A glutamate flanked by a histidine and a lysine marks a loop at the end of a helix in the target, an Smr domain-containing protein from Bacillota.

The target sequence is: MERSWQGIIVLDLHGKNAYQARIAVDAALRRADRGVYRLRVIHGHNRGTVLRDLLSTYAAHEKVLRVAQYNAGTTDLILREM

The starting binder is an antibody Fv: VH: QVQLVQSGAEVKKPGASVKVSCKASGYTFLNYTMHWVRQAPGQGLEWMGRIDLLDDNIKYAPRLQDRVTMTRDTSTSTVYMELSSLRSEDTAVYYCARSPSAPGAGPDVWGQGTTVTVSS VL: DVVMTQSPLSLPVTLGQPASISCKSSQSLLNKYGTNYLNWFQQRPGQSPRRLIYKASILDSGVPDRFSGSGSGTDFTLKISRVEAEDVGVYYCMQTRHYPYTFGQGTRLEIK

Predicted structure:
């Protein structure tokens, strides 16, 4: 098991609508302790850009330093710099 | 493409009520919180309250809580602000403004404003 | 209520020169995660407010990089590195940590 995997929470949002996705992301952010430096969110493109656009709003979130697009189907919420 | 369009100007007498609408477009309505902010002529900005559209949680400014009501219509992506028992000092431009529901930031997109004039 | 105090209230500036606006809060805006709940807005004559900066220092999309925000806790600063004609207007700070949310009194920036 990789050291970087322990500092990253991976969250899969496939099949969720925006409402369900917000609940899941907020819960994951609440669970992230100081050892977690990013939340990697797999959202795909099965509902167009709706989930990607939701995740971009997390730049405003109190625990989030910045939002980074990893690829078209995955967005990272950076919680702290390594 | 993100847009907040408000209802037109209103002229009211003291003691009446006013209801201002704010129609949102170009984004996922439930992902955001809607604020109401007013500005008296030549004055600064006063926060009136906000409604979180996901959980329907509402906060009013204490100075106004007895006279202000905020509601929403999800089917039309519209938020309403009603202010009752109007006084001349309620003459102002009333703005709706959205913020992400995620905590940490204030309003990012503002409506065009609605002028409400209260004259005796 | 958290009182937000801006200075100066009137700021005449020569084109091309820097400008600096102070905003002080009566209570800390810093949370336990290191986030400051301080926002800056610009209101051009006859227009709605426009957000420039959130979380004290993060520049909004489409805002020129001559704008910057700094500070933490109770003391915050908005800077314009080189003032341009389109920067004329009133600048407001706003705190979003404590209900009710409150604004500073505004700083009127004018070209002299």
């Amino acid at each position: 098991m990789e050291r970087s995997w322990q500092g990253i929470i991976v969250l899969d949002l496939h099949g969720k609508n925006a409402y369900q996705a917000r609940i899941a992301v907020d819960a994951a952010l609440r669970r992230a302790d100081r050892g977690v430096y990013r939340l990697r969110v797999i959202h795909g493109h099965n509902r167009g850009t709706v989930l990607r656009d939701l995740l971009s709003t997390y730049a405003a979130h109190e625990k989030v330093l910045r939002v980074a697009q990893y690829n078209a189907g995955t967005t990272d919420l950076i919680l702290r710099e390594m | 493409q993100v847009q907040l369009v408000q209802s037109g100007a209103e002229v009211k007498k003291p003691g009446a009520s006013v209801k201002v609408s704010c129609k949102a477009s170009g984004y996922t309505f439930l992902n955001y919180t809607m604020h109401w902010v007013r500005q008296a002529p030549g004055q600064g900005l006063e926060w009136m309250g906000r409604i979180d559209l996901l959980d329907d949680n509402i906060k009013y400014a204490p100075r106004l809580q007895d006279r202000v009501t905020m509601t929403r219509d999800t089917s039309t992506s519209t938020v309403y602000m009603e202010l009752s028992s109007l006084r001349s000092e309620d003459t102002a431009v009333y703005y709706c403004a959205r913020s992400p529901s995620a905590p940490g930031a204030g309003p990012d997109v503002w409506g065009q404003g609605t002028t409400v004039t209260v004259s005796s | 209520d958290v009182v937000m105090t801006q200075s100066p209230l009137s700021l005449p500036v020569t084109l091309g020169q820097p400008a600096s606006i102070s905003c002080k809060s009566s209570q800390s805006l810093l949370n336990k995660y290191g986030t400051n709940y301080l926002n800056w807005f610009q209101q051009r004559p006859g227009q709605s407010p426009r957000r420039l900066i959130y979380k004290a220092s993060i520049l909004d999309s489409g805002v020129p990089d001559r704008f910057s925000g700094s500070g933490s806790g109770t003391d915050f600063t908005l800077k314009i590195s080189r003032v341009e004609a389109e920067d004329v207007g009133v600048y407001y700070c706003m705190q979003t940590r404590h209900y009710p949310y409150t604004f500073g009194q505004g700083t009127r920036l004018e070209i002299k």

HC and LC denote its heavy and light chains, each numbered sequentially rather than by an antibody scheme. None of these antibodies has been made or assayed, so all structures and outcomes are predictions. Each round modifies the parent, the best design so far.

Round 1, LC N31->H + LC Y37->K, is predicted to be tolerated but brings no gain, so the parent stays. The starting antibody has no reliable modelled position on the target, and these CDR-L1 changes do not give it one.

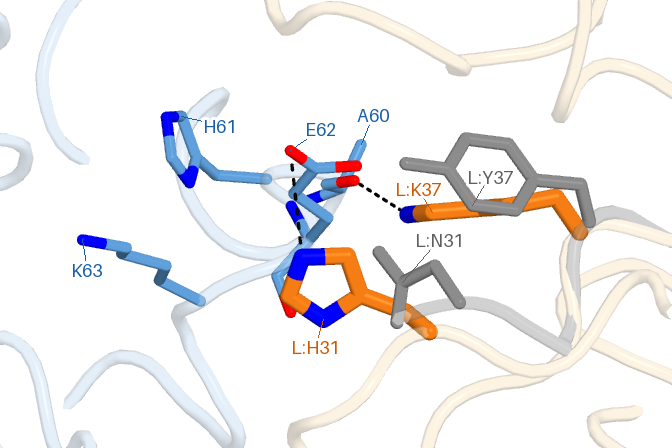
LC N31->H + LC Y37->K near target A60, H61, E62 and K63, with old side chains gray, new ones orange and target residues blue. These views use one predicted model apiece and draw its polar contacts as dashes; a bond that most other predictions lack is treated as absent in the text.

In round 2, HC S101->N + LC Y33->L + LC K55->R yields a poorer predicted binder. The complex remains uncertain, and the loss cannot be assigned to any one change.

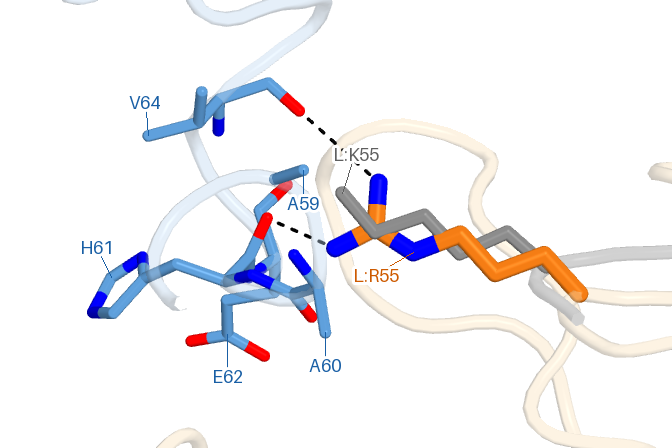
LC K55->R beside target A59 to E62 and V64.

Round 3 tries HC S101->G alone, and predicted binding is about unchanged. Glycine allows CDR-H3 more flexibility, but no clear binding mode emerges and the change is not kept.

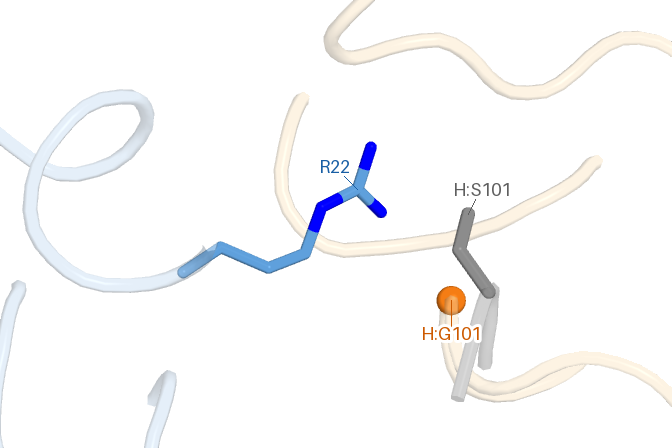
HC S101->G near target R22.

Round 4, HC A105->I + LC N31->R + LC Y33->N, comes out behind in the prediction. It adds bulk to CDR-H3 and charge to CDR-L1 while removing a ring, with no dependable contacts to show which matters.

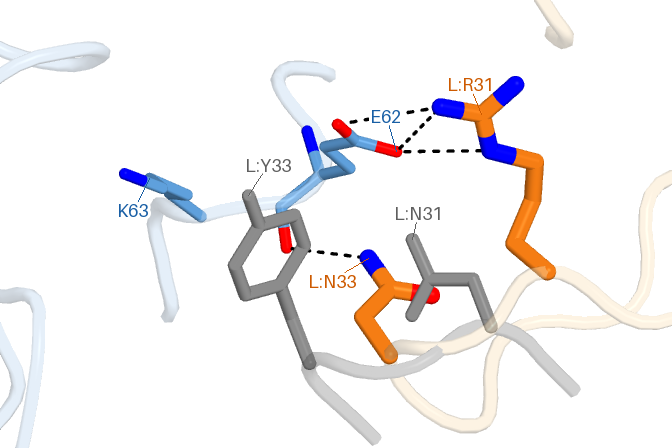
LC N31->R + LC Y33->N with target E62 and K63.

With HC T28->Y + HC N31->Q + LC Y54->W in round 5, predicted affinity falls. Two CDR-H1 residues and a framework residue grow larger, but the docking is too uncertain to explain the result.

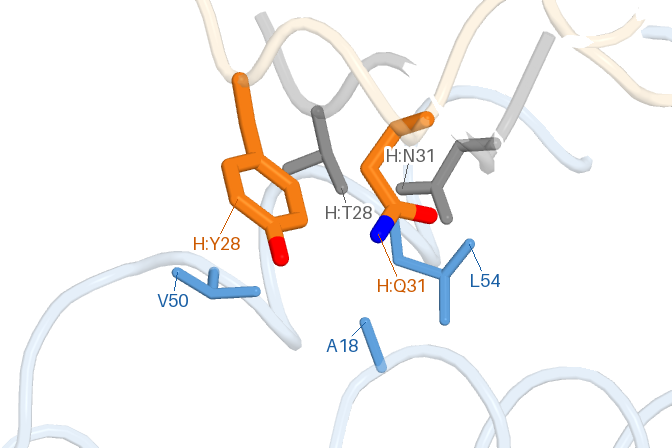
HC T28->Y + HC N31->Q near target A18, V50 and L54.

Round 6, HC L54->E, is predicted to diminish binding. A carboxylate replaces a hydrophobic side chain in CDR-H2 and could be costly to bury, though no trustworthy structure supports that guess.

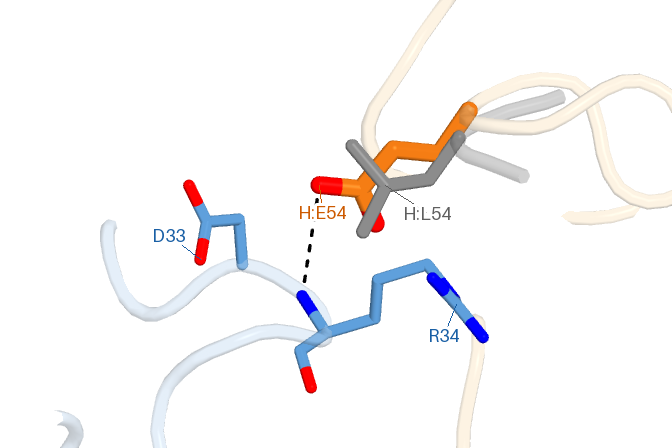
HC L54->E near target D33 and R34, with the parent laid onto the variant's pose.

HC P100->R, in round 7, is predicted to be damaging. CDR-H3 trades a rigid ring for a long, charged side chain, and the antibody's placement stays unresolved.

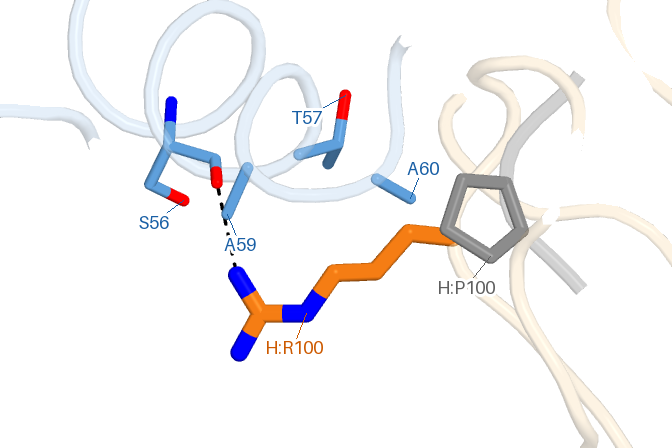
HC P100->R beside target S56, T57, A59 and A60.

Round 8, HC T28->F + HC P103->Y, comes out ahead in the prediction and becomes the parent. The modelled complex is now well defined. In CDR-H1, HC F28 lies against target T49, V50 and D53, while in CDR-H3, HC Y103 touches target H61 and hydrogen-bonds to it. The rings plausibly anchor separate patches, although their individual shares are unknown.

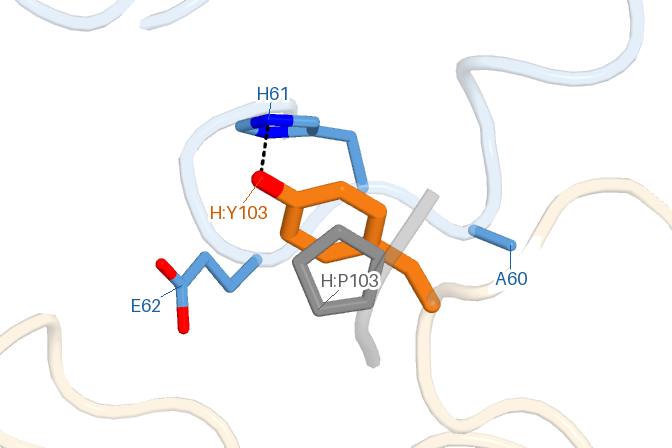
HC P103->Y with target A60, H61 and E62.

Round 9 brings HC A102->E + LC N31->K, a poorer predicted binder. Neither residue at HC 102 makes lasting contact with the target. LC N31 hydrogen-bonds to target E62, whereas the lysine only rests against it despite their opposite charges. HC Y32 also loses its packing against target D53. These losses may explain the decline, and they show that a nearby opposite charge does not guarantee a salt bridge.

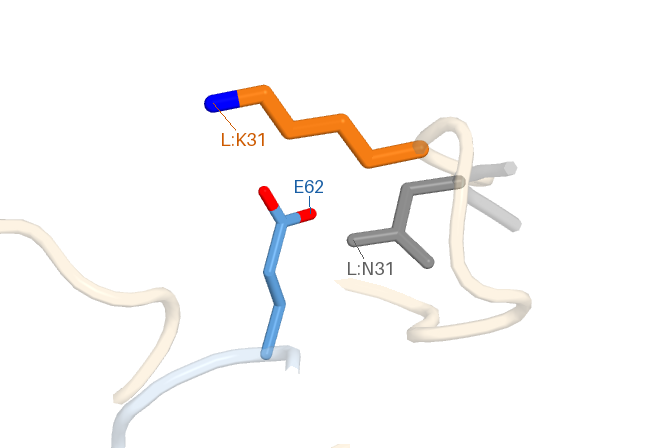
LC N31->K beside target E62.

In round 10, HC F28->T + HC Y103->H + LC T35->S lowers predicted affinity. The threonine merely grazes target V50 and D53, and the histidine gives up the hydrogen bond and close fit to target H61. The serine loses both the packing and the backbone hydrogen bond that LC T35 makes with target E62. HC N31 and HC Y32 also lose their hydrogen bonds to target D53, suggesting that smaller side chains loosen the surrounding interface too.

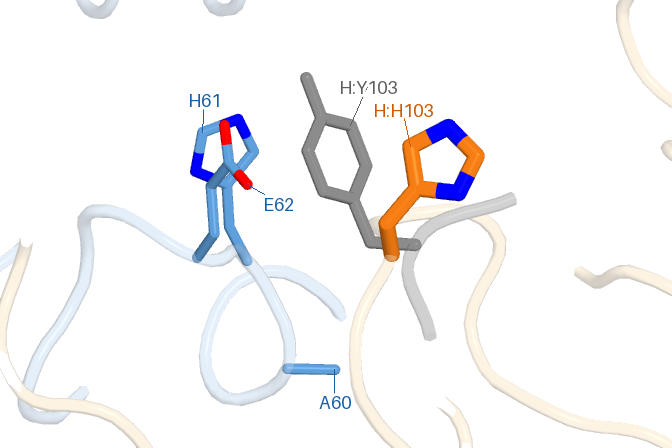
HC Y103->H near target A60, H61 and E62.

Round 11, HC P100->M, is predicted to boost binding and is carried forward. Proline contacts only target T57, while methionine also reaches target A59 and A60. A flexible, nonpolar chain probably suits these small, methyl-bearing helix residues. The arginine of round 7 is also long, but it carries a charge and is tried in a different parent.

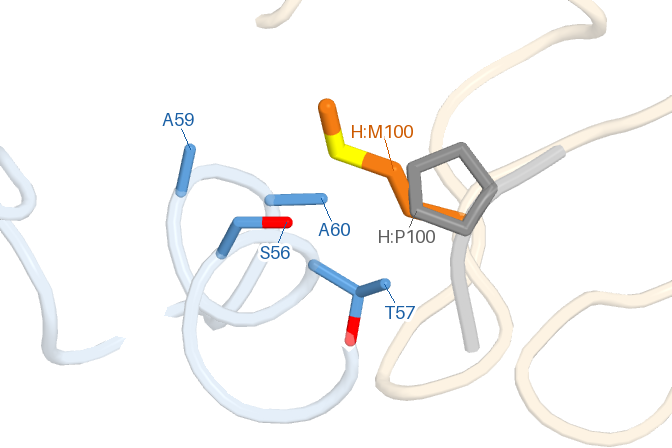
HC P100->M alongside target S56, T57, A59 and A60.

LC Y37->N comes out behind in the prediction for round 12. Asparagine keeps both the hydrogen bond and the packing with target E62, so its own contacts do not explain the result. Nearby, however, LC N31 trades its hydrogen bond to that glutamate for simple contact, and LC T35 stops packing against it. The tyrosine ring may help hold CDR-L1 in shape.

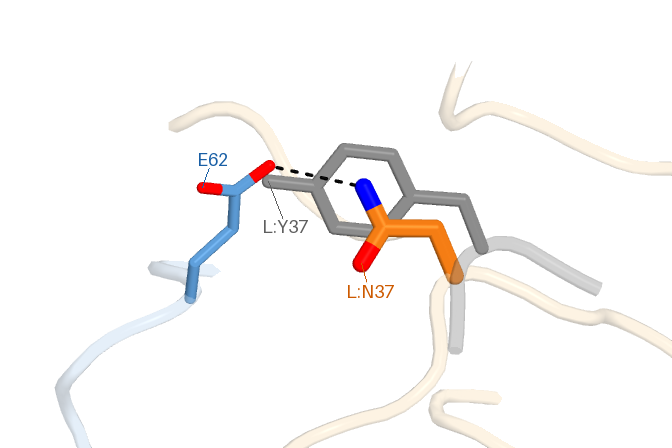
LC Y37->N next to target E62.

Round 13, LC K55->L, is predicted to be severely damaging. In the parent, this CDR-L2 lysine hydrogen-bonds to the backbone of target A59, H61 and V64 and leans on target A60. With leucine, the complex can no longer be placed reliably. Carbonyl oxygens exposed at the end of a helix suit an ammonium group, and leucine offers them no donor. Arginine appears in a losing combination in round 2, so it cannot be assumed to substitute.

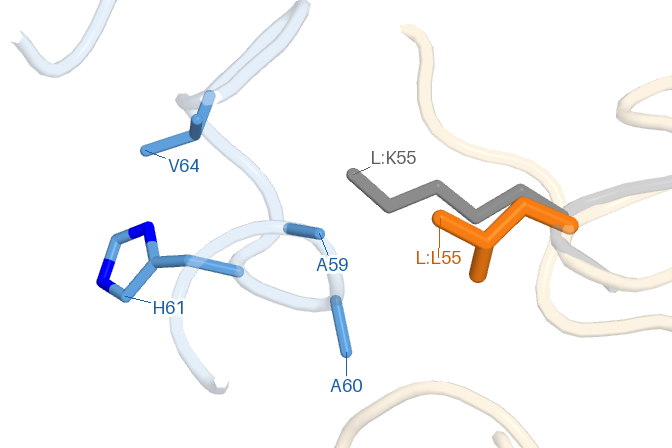
LC K55->L near target A59, A60, H61 and V64, with the variant laid onto the parent's pose.

With HC F28->K + HC D55->Q in round 14, predicted affinity falls steeply. The binding mode again becomes uncertain. The pair removes the ring covering target T49, V50 and D53, and neutralizes an aspartate that contacts target Y19 and forms a salt bridge with target R22. Either change or both could be responsible.

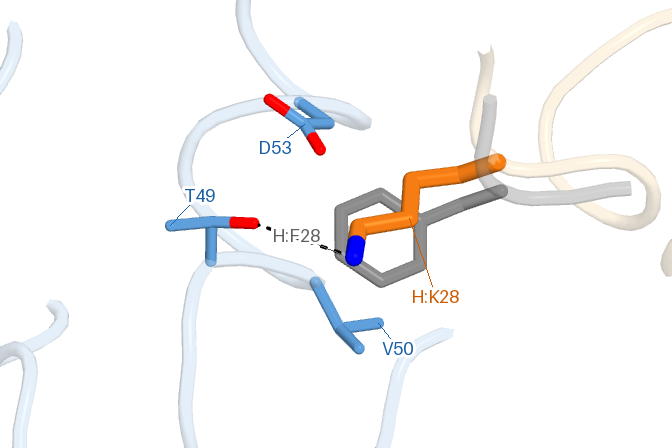
HC F28->K with target T49, V50 and D53.

Round 15, HC S101->G + HC A102->P + LC A56->N, gives a better predicted binder, and all three changes enter the parent. None of the old residues engages the target consistently. Now HC P102 presses against target R22 and HC G101 brushes target R22 and T57, while LC N56 still has no regular partner. HC Y103 gains hydrogen bonds to target D26 and Y58 and packs against the latter. The glycine and proline may reshape CDR-H3 to seat that tyrosine better. The gain comes despite losing the HC D55 salt bridge to target R22 and the LC T35 packing against target E62.

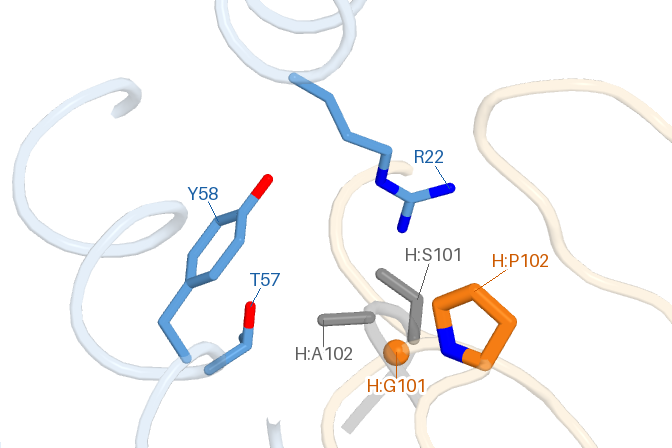
HC S101->G + HC A102->P near target R22, T57 and Y58.

Round 16 restores two starting residues with HC F28->T + HC Y103->P and is predicted to diminish binding. Threonine retains contact only with target V50. Proline just skims target A60, forfeiting the tyrosine's hydrogen bonds to target R22, D26 and Y58 and its packing against target Y58, A60 and H61. HC P102 shifts from target R22 to A60, and the HC D55 salt bridge returns, apparently too little to offset the missing rings.

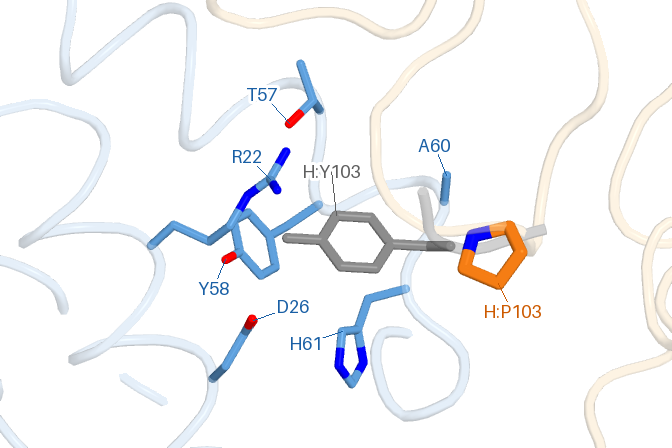
HC Y103->P among target R22, D26, T57, Y58, A60 and H61.

The best design overall is that of round 15, a far better predicted binder than the start. It carries HC T28->F + HC P100->M + HC S101->G + HC A102->P + HC P103->Y + LC A56->N.

Its sequence is: VH: QVQLVQSGAEVKKPGASVKVSCKASGYFFLNYTMHWVRQAPGQGLEWMGRIDLLDDNIKYAPRLQDRVTMTRDTSTSTVYMELSSLRSEDTAVYYCARSMGPYGAGPDVWGQGTTVTVSS VL: DVVMTQSPLSLPVTLGQPASISCKSSQSLLNKYGTNYLNWFQQRPGQSPRRLIYKNSILDSGVPDRFSGSGSGTDFTLKISRVEAEDVGVYYCMQTRHYPYTFGQGTRLEIK

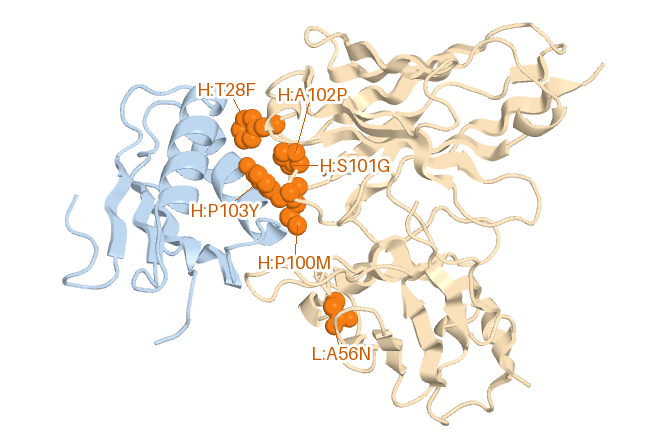
The whole final complex, with the target pale blue, the binder pale orange and side chains that differ from the start as orange spheres.

Against this target, the predictions favor aromatic and nonpolar side chains over the helices. Phenylalanine at HC 28 covers target T49, V50 and D53, and tyrosine at HC 103 combines packing with hydrogen bonds to target R22, D26 and Y58, though the evidence for these two is joint. Methionine at HC 100, against target T57 and A60, is the only gain traced to a single change, and glycine and proline appear to suit the next two positions. Around them, HC N31 and HC Y32 hydrogen-bond to target D53, HC D52 pairs with target R22, and HC L54 supplies nonpolar contact with target A18, Y19 and R22.

At the target's loop, the predictions favor well-placed hydrogen-bond donors: lysine at LC 55 for the backbone of target A59, H61 and V64, and LC N31, T35 and Y37 around target E62. They argue against making LC 55 nonpolar, shortening LC Y37, putting an acid at HC 54 or arginine at HC 100, and giving up the rings at HC 28 and HC 103 together.